A lone tryptophan near the N terminus is the most distinctive residue of this site on a YgiT-type zinc finger from Cytophagales, where short strands are bordered by loops. The binder was an antibody Fv. All structures and binding outcomes here came from computer models of the complex, with nothing measured.

The target sequence, possibly one domain of the protein: MNWPNDTLLETHVRYILDMNGQLYVFENVPARVNLTTDEQFFTPATVRRIQQIALSAKPPTQTIQVGLYEWGNAA

The starting Fv: VH: EVKLVESGEGLVKPGGSLKLSCAASGFTFSSSIMSWVRQTPEKRLDWVAYIKQDGSEKYYADTVKGRFTISRDNARNTLYLQMSSLKSEDTAMYYCTRYPKSNTDNFFYVWGTGTTVTVSS VL: DIVMTQSQKFMSTSVGDRVSVTCKASQNVNNKLAWYQQKSGQSPKVVIYSASRRLSGVPDRFTGSGSGTDFTLTISNVQSEDLAEYFCHQYSNDRTTFGGGTKLEIK

This is the structural model for those sequences.
């Protein structure tokens, strides 16, 4: 049985924002996810809330460590 | 079209070994968390194991821990289940399954067609 | 482990009726509950996730309800193609578990 290519799941995903050289990680953001392609879709209201939080002076819930890799250092 | 096709069915004696394979197509296999779920002859569904996208983290149900190994080959879009020290309780239809891309909804969205393992004297 | 109990193993109904399949969890699973339909000779297919959300393409006569420990799959205006076994599934933790199944028969 063929599975439709445009099946969307209403769920929550991680969202990563790079804004002016600053990384923000948002957990459990409302989204629709294409179950075949993993493409993620966000409403304008969700995008506005992400931007409001990123531009606020409020401290993050927590911080996490991420790896930074320079492409040219493999030599 | 998203497809999962299992193979490696067999009749084995207790204590024997068998390796199952699952061929995946129609989606980006390397970005998906994959799982094995089995259905006993009594129709009970039991989760068996899951494996993270790069194969680095593997998780097992207590009933199979130490006896089964889940693995993946992302270059070949294939999921594996190596079964050892098989018991009669391992008799089941084994399904390859895919989780959706989600923080919160870890249900089994795509199921393969299944492959039968029978453990009998 | 969280035990999922479907107290009715078999249910018989007629086309056009309303039927409810119940599922009880031994501890709180919030809304992390899915319902699967399995027709004879086929793999299970998810119809409801997050307790009450229908997957795309599932008829709106299928309704999921409940939260916490008590969950219900309701099928209104039952059709002959709804003949299947129905399983609940909790995914609130890594040790995910299924109910024993309820087989729906159409008279």
């Amino acid at each position: 049985m063929n599975w439709p290519n445009d099946t969307l799941l209403e769920t929550h995903v991680r969202y990563i924002l790079d804004m002016n050289g600053q990384l923000y990680v948002f957990e459990n953001v409302p989204a629709r996810v294409n179950l075949t392609t993993d493409e993620q879709f966000f409403t304008p209201a969700t995008v506005r809330r992400i931007q409001q939080i990123a531009l606020s002076a409020k401290p993050p819930t927590q911080t996490i460590q991420v790896g930074l890799y320079e492409w040219g250092n493999a030599a | 079209e998203v497809k999962l096709v299992e193979s490696g069915e067999g009749l084995v004696k207790p204590g024997g070994s068998l390796k199952l394979s699952c061929a995946a197509s129609g989606f980006t296999f390397s970005s998906s968390i994959m799982s094995w779920v089995r259905q006993t002859p009594e129709k009970r569904l039991d989760w068996v194991a899951y494996i993270k996208q790069d194969g680095s983290e593997k998780y097992y149900a207590d009933t199979v821990k130490g006896r089964f190994t889940i693995s993946r080959d992302n270059a070949r879009n294939t999921l594996y289940l190596q079964m050892s020290s098989l018991k009669s309780e391992d008799t089941a239809m084994y399904y390859c399954t895919r989780y959706p891309k989600s923080n919160t909804d870890n249900f089994f969205y795509v199921w393969g067609t299944g492959t039968t393992v029978t453990v009998s004297s | 482990d969280i035990v999922m109990t479907q107290s009715q193993k078999f249910m018989s109904t007629s086309v056009g009726d309303r039927v409810s399949v119940t599922c009880k969890a031994s501890q709180n699973v919030n809304n992390k509950l899915a319902w699967y339909q399995q027709k004879s000779g086929q793999s299970p297919k998810v119809v409801i996730y997050s307790a009450s959300r229908r997957l795309s393409g599932v008829p709106d006569r299928f309704t999921g309800s409940g939260s916490g420990t008590d969950f219900t799959l309701t099928i209104s205006n039952v059709q002959s193609e709804d003949l299947a076994e129905y399983f609940c599934h909790q995914y609130s933790n890594d040790r995910t578990t299924f109910g024993g199944g309820t087989k729906l028969e159409i008279k």

Numbering runs sequentially along each chain. Binder residues are marked VH or VL, and all others belong to the target. In the starting model, CDR-H3 lay along Leu9 to Arg14 and also reached Trp3, Leu35 and Asp38, while CDR-L2 and the neighboring framework met Thr7, Leu9 and Glu10. Each trial was built on and compared with the best design so far, called the template.

Trial 1 combined VH D105Y with VL Y49E and came out far behind in the prediction. VH Asp105 had hydrogen-bonded to Thr11, while VL Tyr49 had rested on Leu9 and bonded to the Glu10 backbone. The variant could not be placed reliably. A glutamate beside a leucine and another acid may have been a poor fit, as may a ring replacing a compact hydrogen-bond acceptor.

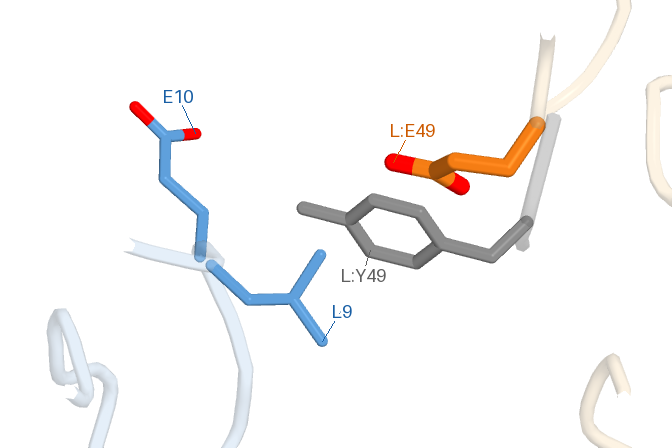
VL Y49E near Leu9 and Glu10, with the old side chain gray, the new one orange and target residues blue. Each close-up shows one of several predicted models, with close polar atoms joined by dashes; the text goes by what most predictions agree on, which may be fewer bonds.

In trial 2, VH S31G/K101R/S102R with VL Y49E was strongly disfavored by the calculation. No dependable binding geometry emerged. Besides again removing VL Tyr49, it put a long, charged arginine where VH Ser102 had nestled against Thr11 and hydrogen-bonded to it. Either was a plausible cause.

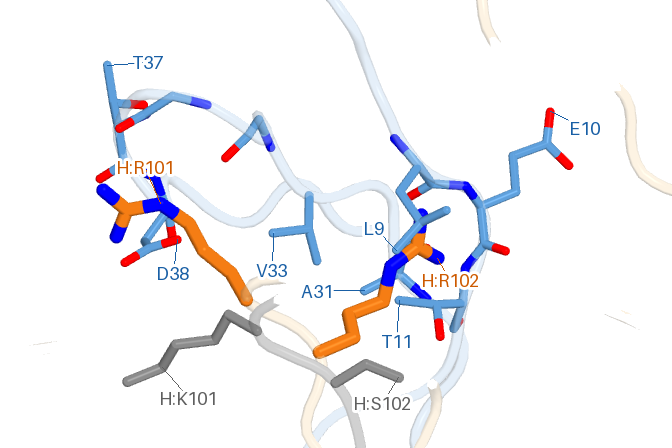
VH K101R/S102R overlaid on the template's pose, near Leu9, Thr11, Val33 and Asp38.

Trial 3, VH N103Q with VL R95P, was predicted to bind better and became the template. VH Gln103, in CDR-H3, kept the asparagine's hydrogen bonds to the backbones of His12, Arg14 and Asn28. Longer by one methylene, it added a bond to Glu27 and shifted its packing from His12 and Val13 to Val13 and Arg14. That reach probably explained the gain, since VL position 95 had no lasting target contact with either residue.

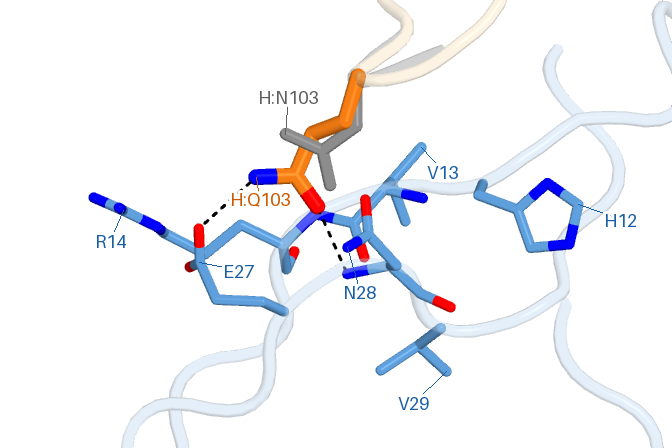
VH N103Q among His12, Val13, Arg14, Glu27 and Asn28.

With VH S31N/F107I and VL K32Y/S92Y in trial 4, predicted affinity decreased sharply. VH Phe107 had leaned on Leu9, VH Ser31 had only grazed Asp38, and neither VL position had held the target. The variant's placement was uncertain, and the old contacts did not identify the cause.

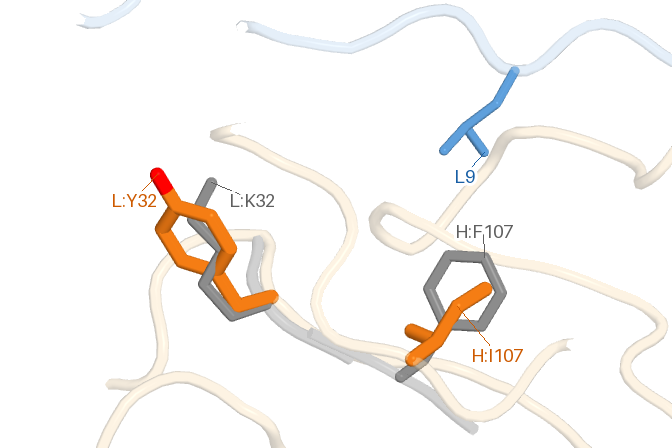
VL K32Y and VH F107I overlaid on the template's pose, with Leu9.

Trial 5, VH Y99E/K101I, left predicted affinity about the same, and the template stood. VH Ile101 lay against Asp38 as the lysine had, suggesting that this contact needed no positive charge. VH position 99 remained out of steady contact, and VH Arg98 lost a hydrogen bond to the Leu35 backbone without evident net cost.

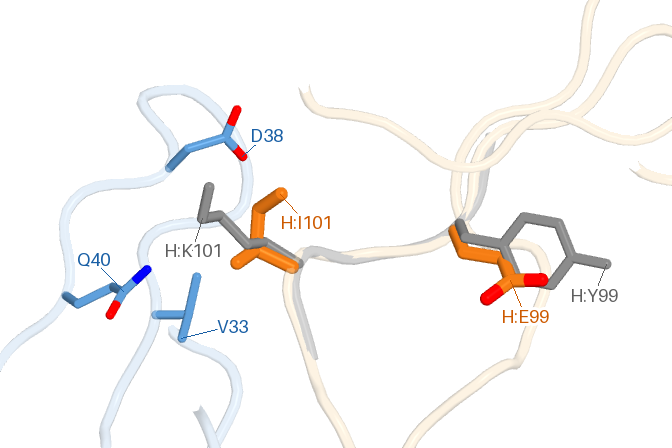
VH Y99E/K101I with Val33, Asp38 and Gln40.

For trial 6, VH S102K with VL L55P was predicted to bind much worse. The model found no convincing arrangement. Lysine may have crowded the serine's place beside Thr11, while proline removed the leucine that had touched Trp3 and could have distorted CDR-L2.

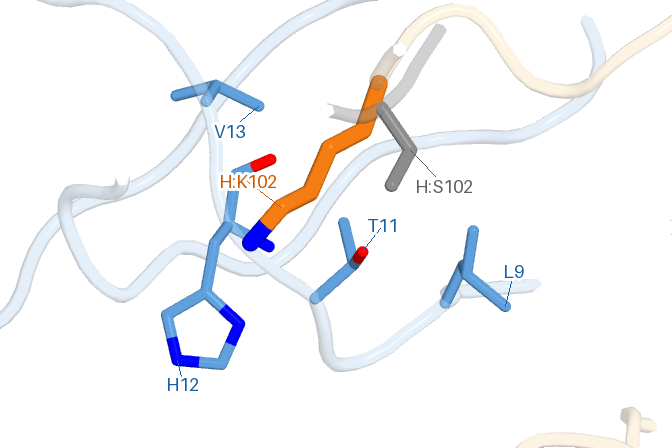
VH S102K overlaid on the template's pose, beside Leu9, Thr11, His12 and Val13.

Trial 7 paired VH S102T with VL R53Y and was expected to reduce affinity. Threonine preserved the serine's contacts with Thr11 and added a bond to the His12 backbone, and VH Pro100 gained contact with Leu35. VL Tyr53, however, merely lay against Glu10, where arginine had formed a salt bridge. Losing that charge pair was the likelier cost, though the edits were not separated.

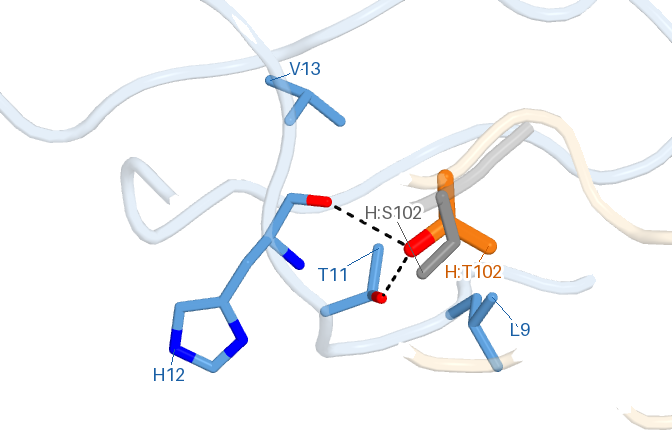
VH S102T beside Leu9, Thr11, His12 and Val13.

Trial 8, VH S31N/K101I/F107I with VL S56G, came out ahead in the prediction and became the template. The contacts did not explain why. VH Asn31 still only brushed Asp38, VH Ile101 kept its packing there, VH Ile107 had less hold on Leu9, and VL Gly56 only skimmed Trp3 and Thr7. Because S31N/F107I was tolerated here, suspicion for trial 4 shifted toward its two VL tyrosines.

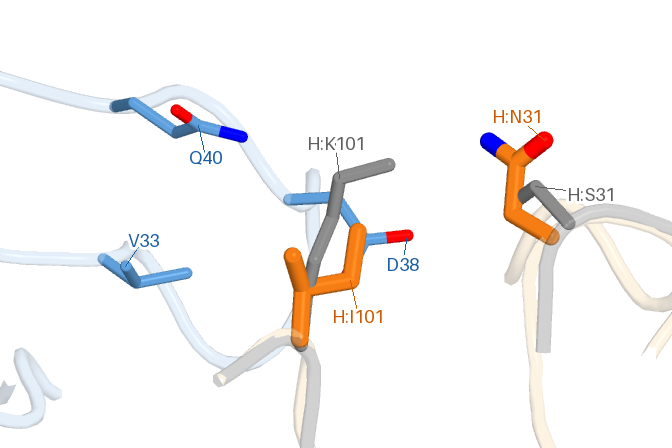
VH S31N/K101I with Val33, Asp38 and Gln40.

Predicted affinity increased with VH V110M and VL G56Q in trial 9, and both were carried forward. At the base of CDR-H3, the long, flexible methionine reached Trp3 and Thr36, where valine had made no steady contact. VL Gln56 packed against Thr7 and hydrogen-bonded to the Leu8 backbone. VH Val2 also met Trp3 and VH Pro100 met Leu35, while VL Lys45 and Val58 released Trp3 and VL Leu55 released Leu35. The tryptophan thus shifted toward VH, and either edit, or both, could have supplied the gain.

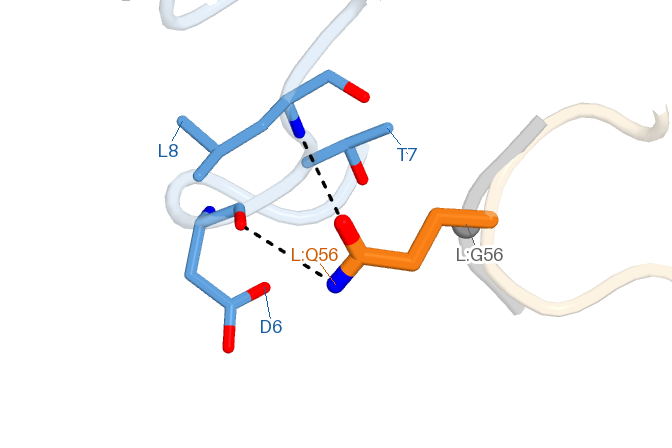
VL G56Q beside Asp6, Thr7 and Leu8.

Trial 10, VH I107F with VL R53K, was disfavored by the calculation. Phenylalanine regained contact with Leu9, and VH Tyr109 bonded to the Leu35 backbone, but VH Val2 and Met110 lost Trp3 and VH Pro100 lost Leu35. VL position 53 was by now only marginally in touch with Glu10, with either side chain. The lost nonpolar packing may have outweighed the additions.

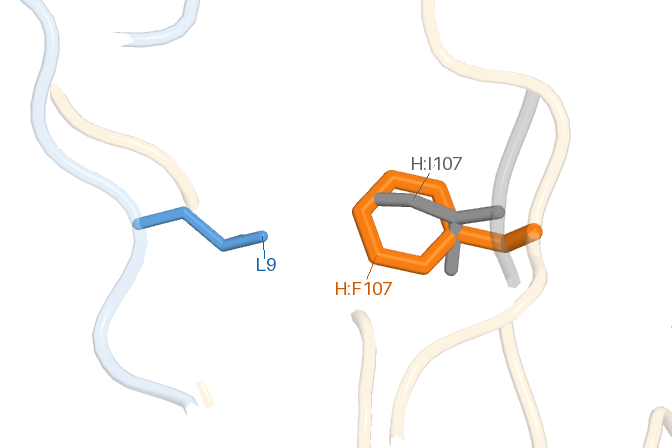
VH I107F beside Leu9.

In trial 11, VH I101P/N106K/M110V with VL Q56S was expected to reduce affinity greatly. VH Pro101 touched Val33 instead of Asp38, and VH Val110 met Asn2 instead of Trp3 and Thr36. VL Ser56 kept the Leu8 bond but lost Thr7, while VH Lys106 found no steady partner. Trp3 returned to VL, and VH Pro100 left Leu35. Much of trial 9's packing was undone, and the new proline may also have strained CDR-H3.

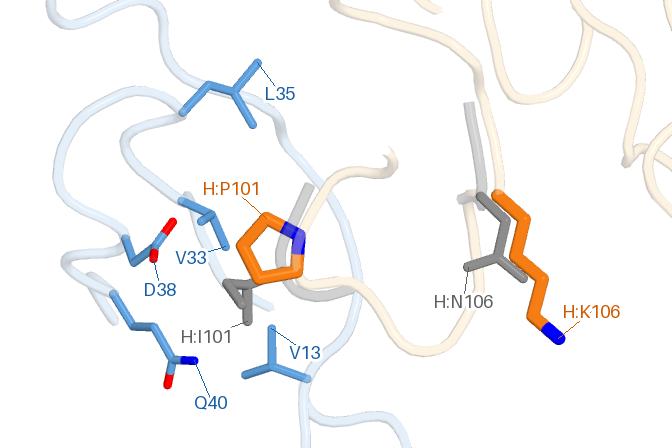
VH I101P/N106K with Val13, Val33, Leu35, Asp38 and Gln40.

Trial 12, VH G26L/Q103Y/D105Q/Y109T, fell far behind in the prediction. Its binding mode was unresolved. The edits replaced the hydrogen-bonding amide of VH Gln103, the Thr11 partner VH Asp105, and the ring of VH Tyr109 that had covered Trp3 and Leu35. VH Gly26 had only skirted Thr36. With so much disturbed, no single edit could be blamed.

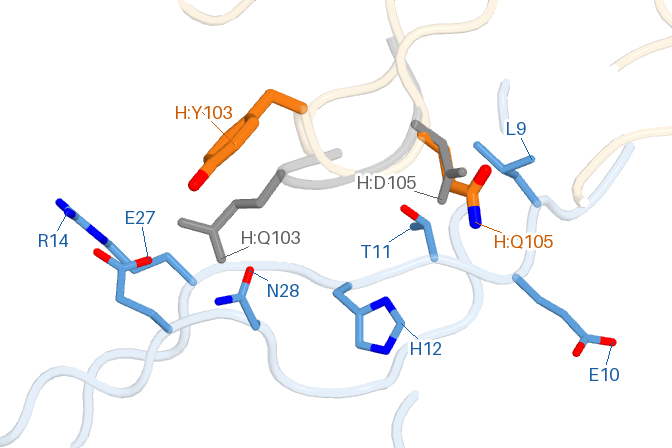
VH Q103Y/D105Q near Thr11, His12, Arg14, Glu27 and Asn28.

The calculation strongly disfavored VH G26N/F27Y/S102N/Y109R in trial 13. No trustworthy complex resulted. The two CDR-H1 positions had been peripheral, near Thr36. Likelier problems were a larger residue replacing VH Ser102 against Thr11 and a charged one replacing VH Tyr109 against nonpolar Trp3 and Leu35.

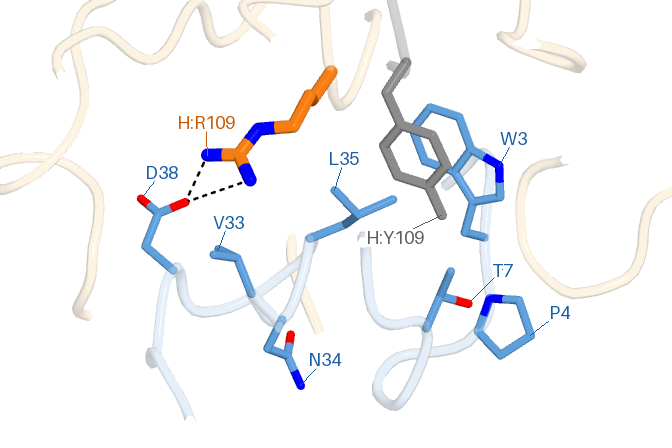
VH Y109R near Trp3, Pro4, Leu35 and Asp38.

Trial 14, VH M110I with VL Y49V, was predicted to bind far worse. The model could not settle on a placement. Isoleucine may have lacked methionine's reach to Trp3 and Thr36, and valine offered neither the tyrosine's broad face for Leu9 nor its hydroxyl for the Glu10 backbone. Every replacement of VL Tyr49 had now accompanied a large predicted loss, though always alongside other edits.

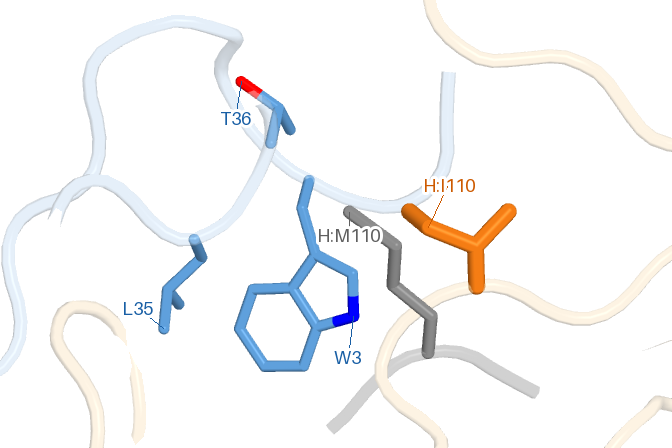
VH M110I near Trp3, Leu35 and Thr36.

Predicted affinity decreased steeply in trial 15, with VH Q103Y/M110V and VL Q56S/P95R. The geometry was again uncertain. Three edits restored starting residues, giving up the side chains that had packed against Trp3, Thr36 and Thr7. The only novel residue, VH Tyr103, may have been too bulky and rigid for the glutamine's hydrogen-bond network, consistent with trial 12.

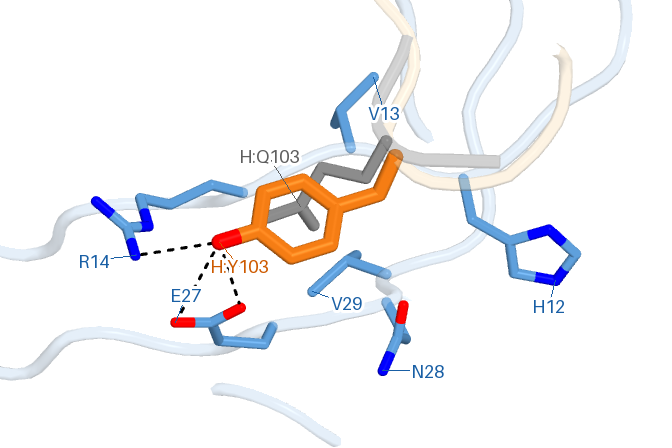
VH Q103Y among His12, Val13, Arg14, Glu27 and Asn28.

Trial 16, VH R98K/T104I/Y109R with VL R53K, came out far behind in the prediction. The binder shifted on the target. VH Lys98 kept the Asp38 salt bridge but lost arginine's bonds to the Leu35 and Thr36 backbones. VH Ile104 still touched His12 but, lacking a hydroxyl, no longer bonded to it or Thr11. VH Arg109 kept Leu35 and lost Trp3, while VH Val2 and Pro100 lost Trp3 and Leu35 respectively. VL Lys53 remained marginal. These losses probably added up.

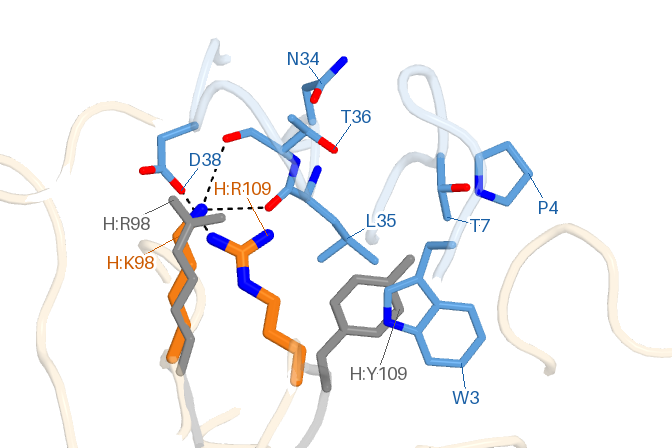
VH R98K/Y109R near Trp3, Leu35, Thr36 and Asp38.

Trial 17, VH I101K with VL P95R, made no clear difference to predicted affinity, and the template was kept. Lysine lay against Asp38 as isoleucine had, and VL position 95 stayed out of steady contact. This suggested that K101I and R95P had contributed little, supporting VH N103Q as the source of trial 3's gain.

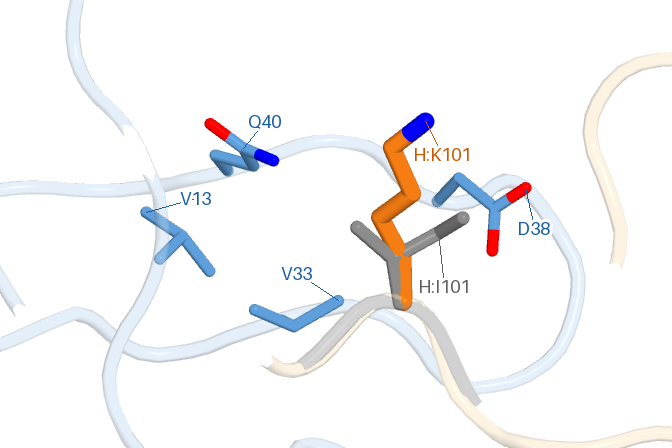
VH I101K with Val13, Val33, Asp38 and Gln40.

The best design overall came from trial 9, carrying VH S31N/K101I/N103Q/F107I/V110M and VL S56Q/R95P. It was predicted to bind far better than the starting Fv, with a confidently modeled interface.

Its sequence: VH: EVKLVESGEGLVKPGGSLKLSCAASGFTFSNSIMSWVRQTPEKRLDWVAYIKQDGSEKYYADTVKGRFTISRDNARNTLYLQMSSLKSEDTAMYYCTRYPISQTDNIFYMWGTGTTVTVSS VL: DIVMTQSQKFMSTSVGDRVSVTCKASQNVNNKLAWYQQKSGQSPKVVIYSASRRLQGVPDRFTGSGSGTDFTLTISNVQSEDLAEYFCHQYSNDPTTFGGGTKLEIK

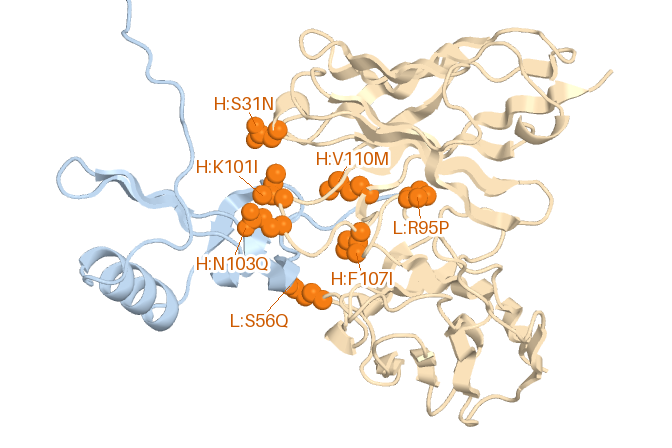
The final complex, with the target pale blue, the binder pale orange and side chains that differ from the start as orange spheres.

Although edits were never tested singly, the predictions favored a consistent pattern. Along Thr11 to Arg14, the target wanted hydrogen-bonding partners of the right size: VH Ser102, Thr104 and Asp105 around Thr11, and VH Gln103 reaching Glu27. Around Trp3 and Leu35, the models favored nonpolar cover from VH Tyr109 and Met110, helped by VH Val2 and Pro100. VH Arg98 paired with Asp38 while bonding to the nearby backbone, VL Tyr49 served both Leu9 and Glu10, and VL Gln56 engaged Thr7 and Leu8. VH position 101 accepted lysine or isoleucine, and VL position 95 appeared indifferent.

The changes to avoid, judging from the disfavored combinations, were long or charged residues at VH position 102, tyrosine at VH 103, loss of the ring at VH 109 or VL 49, and proline at VH 101 or VL 55. The calculation also disfavored variants that gave up the hydrogen bonds of VH Arg98, Thr104 or Asp105, replaced VL Arg53, or loosened the packing around Trp3.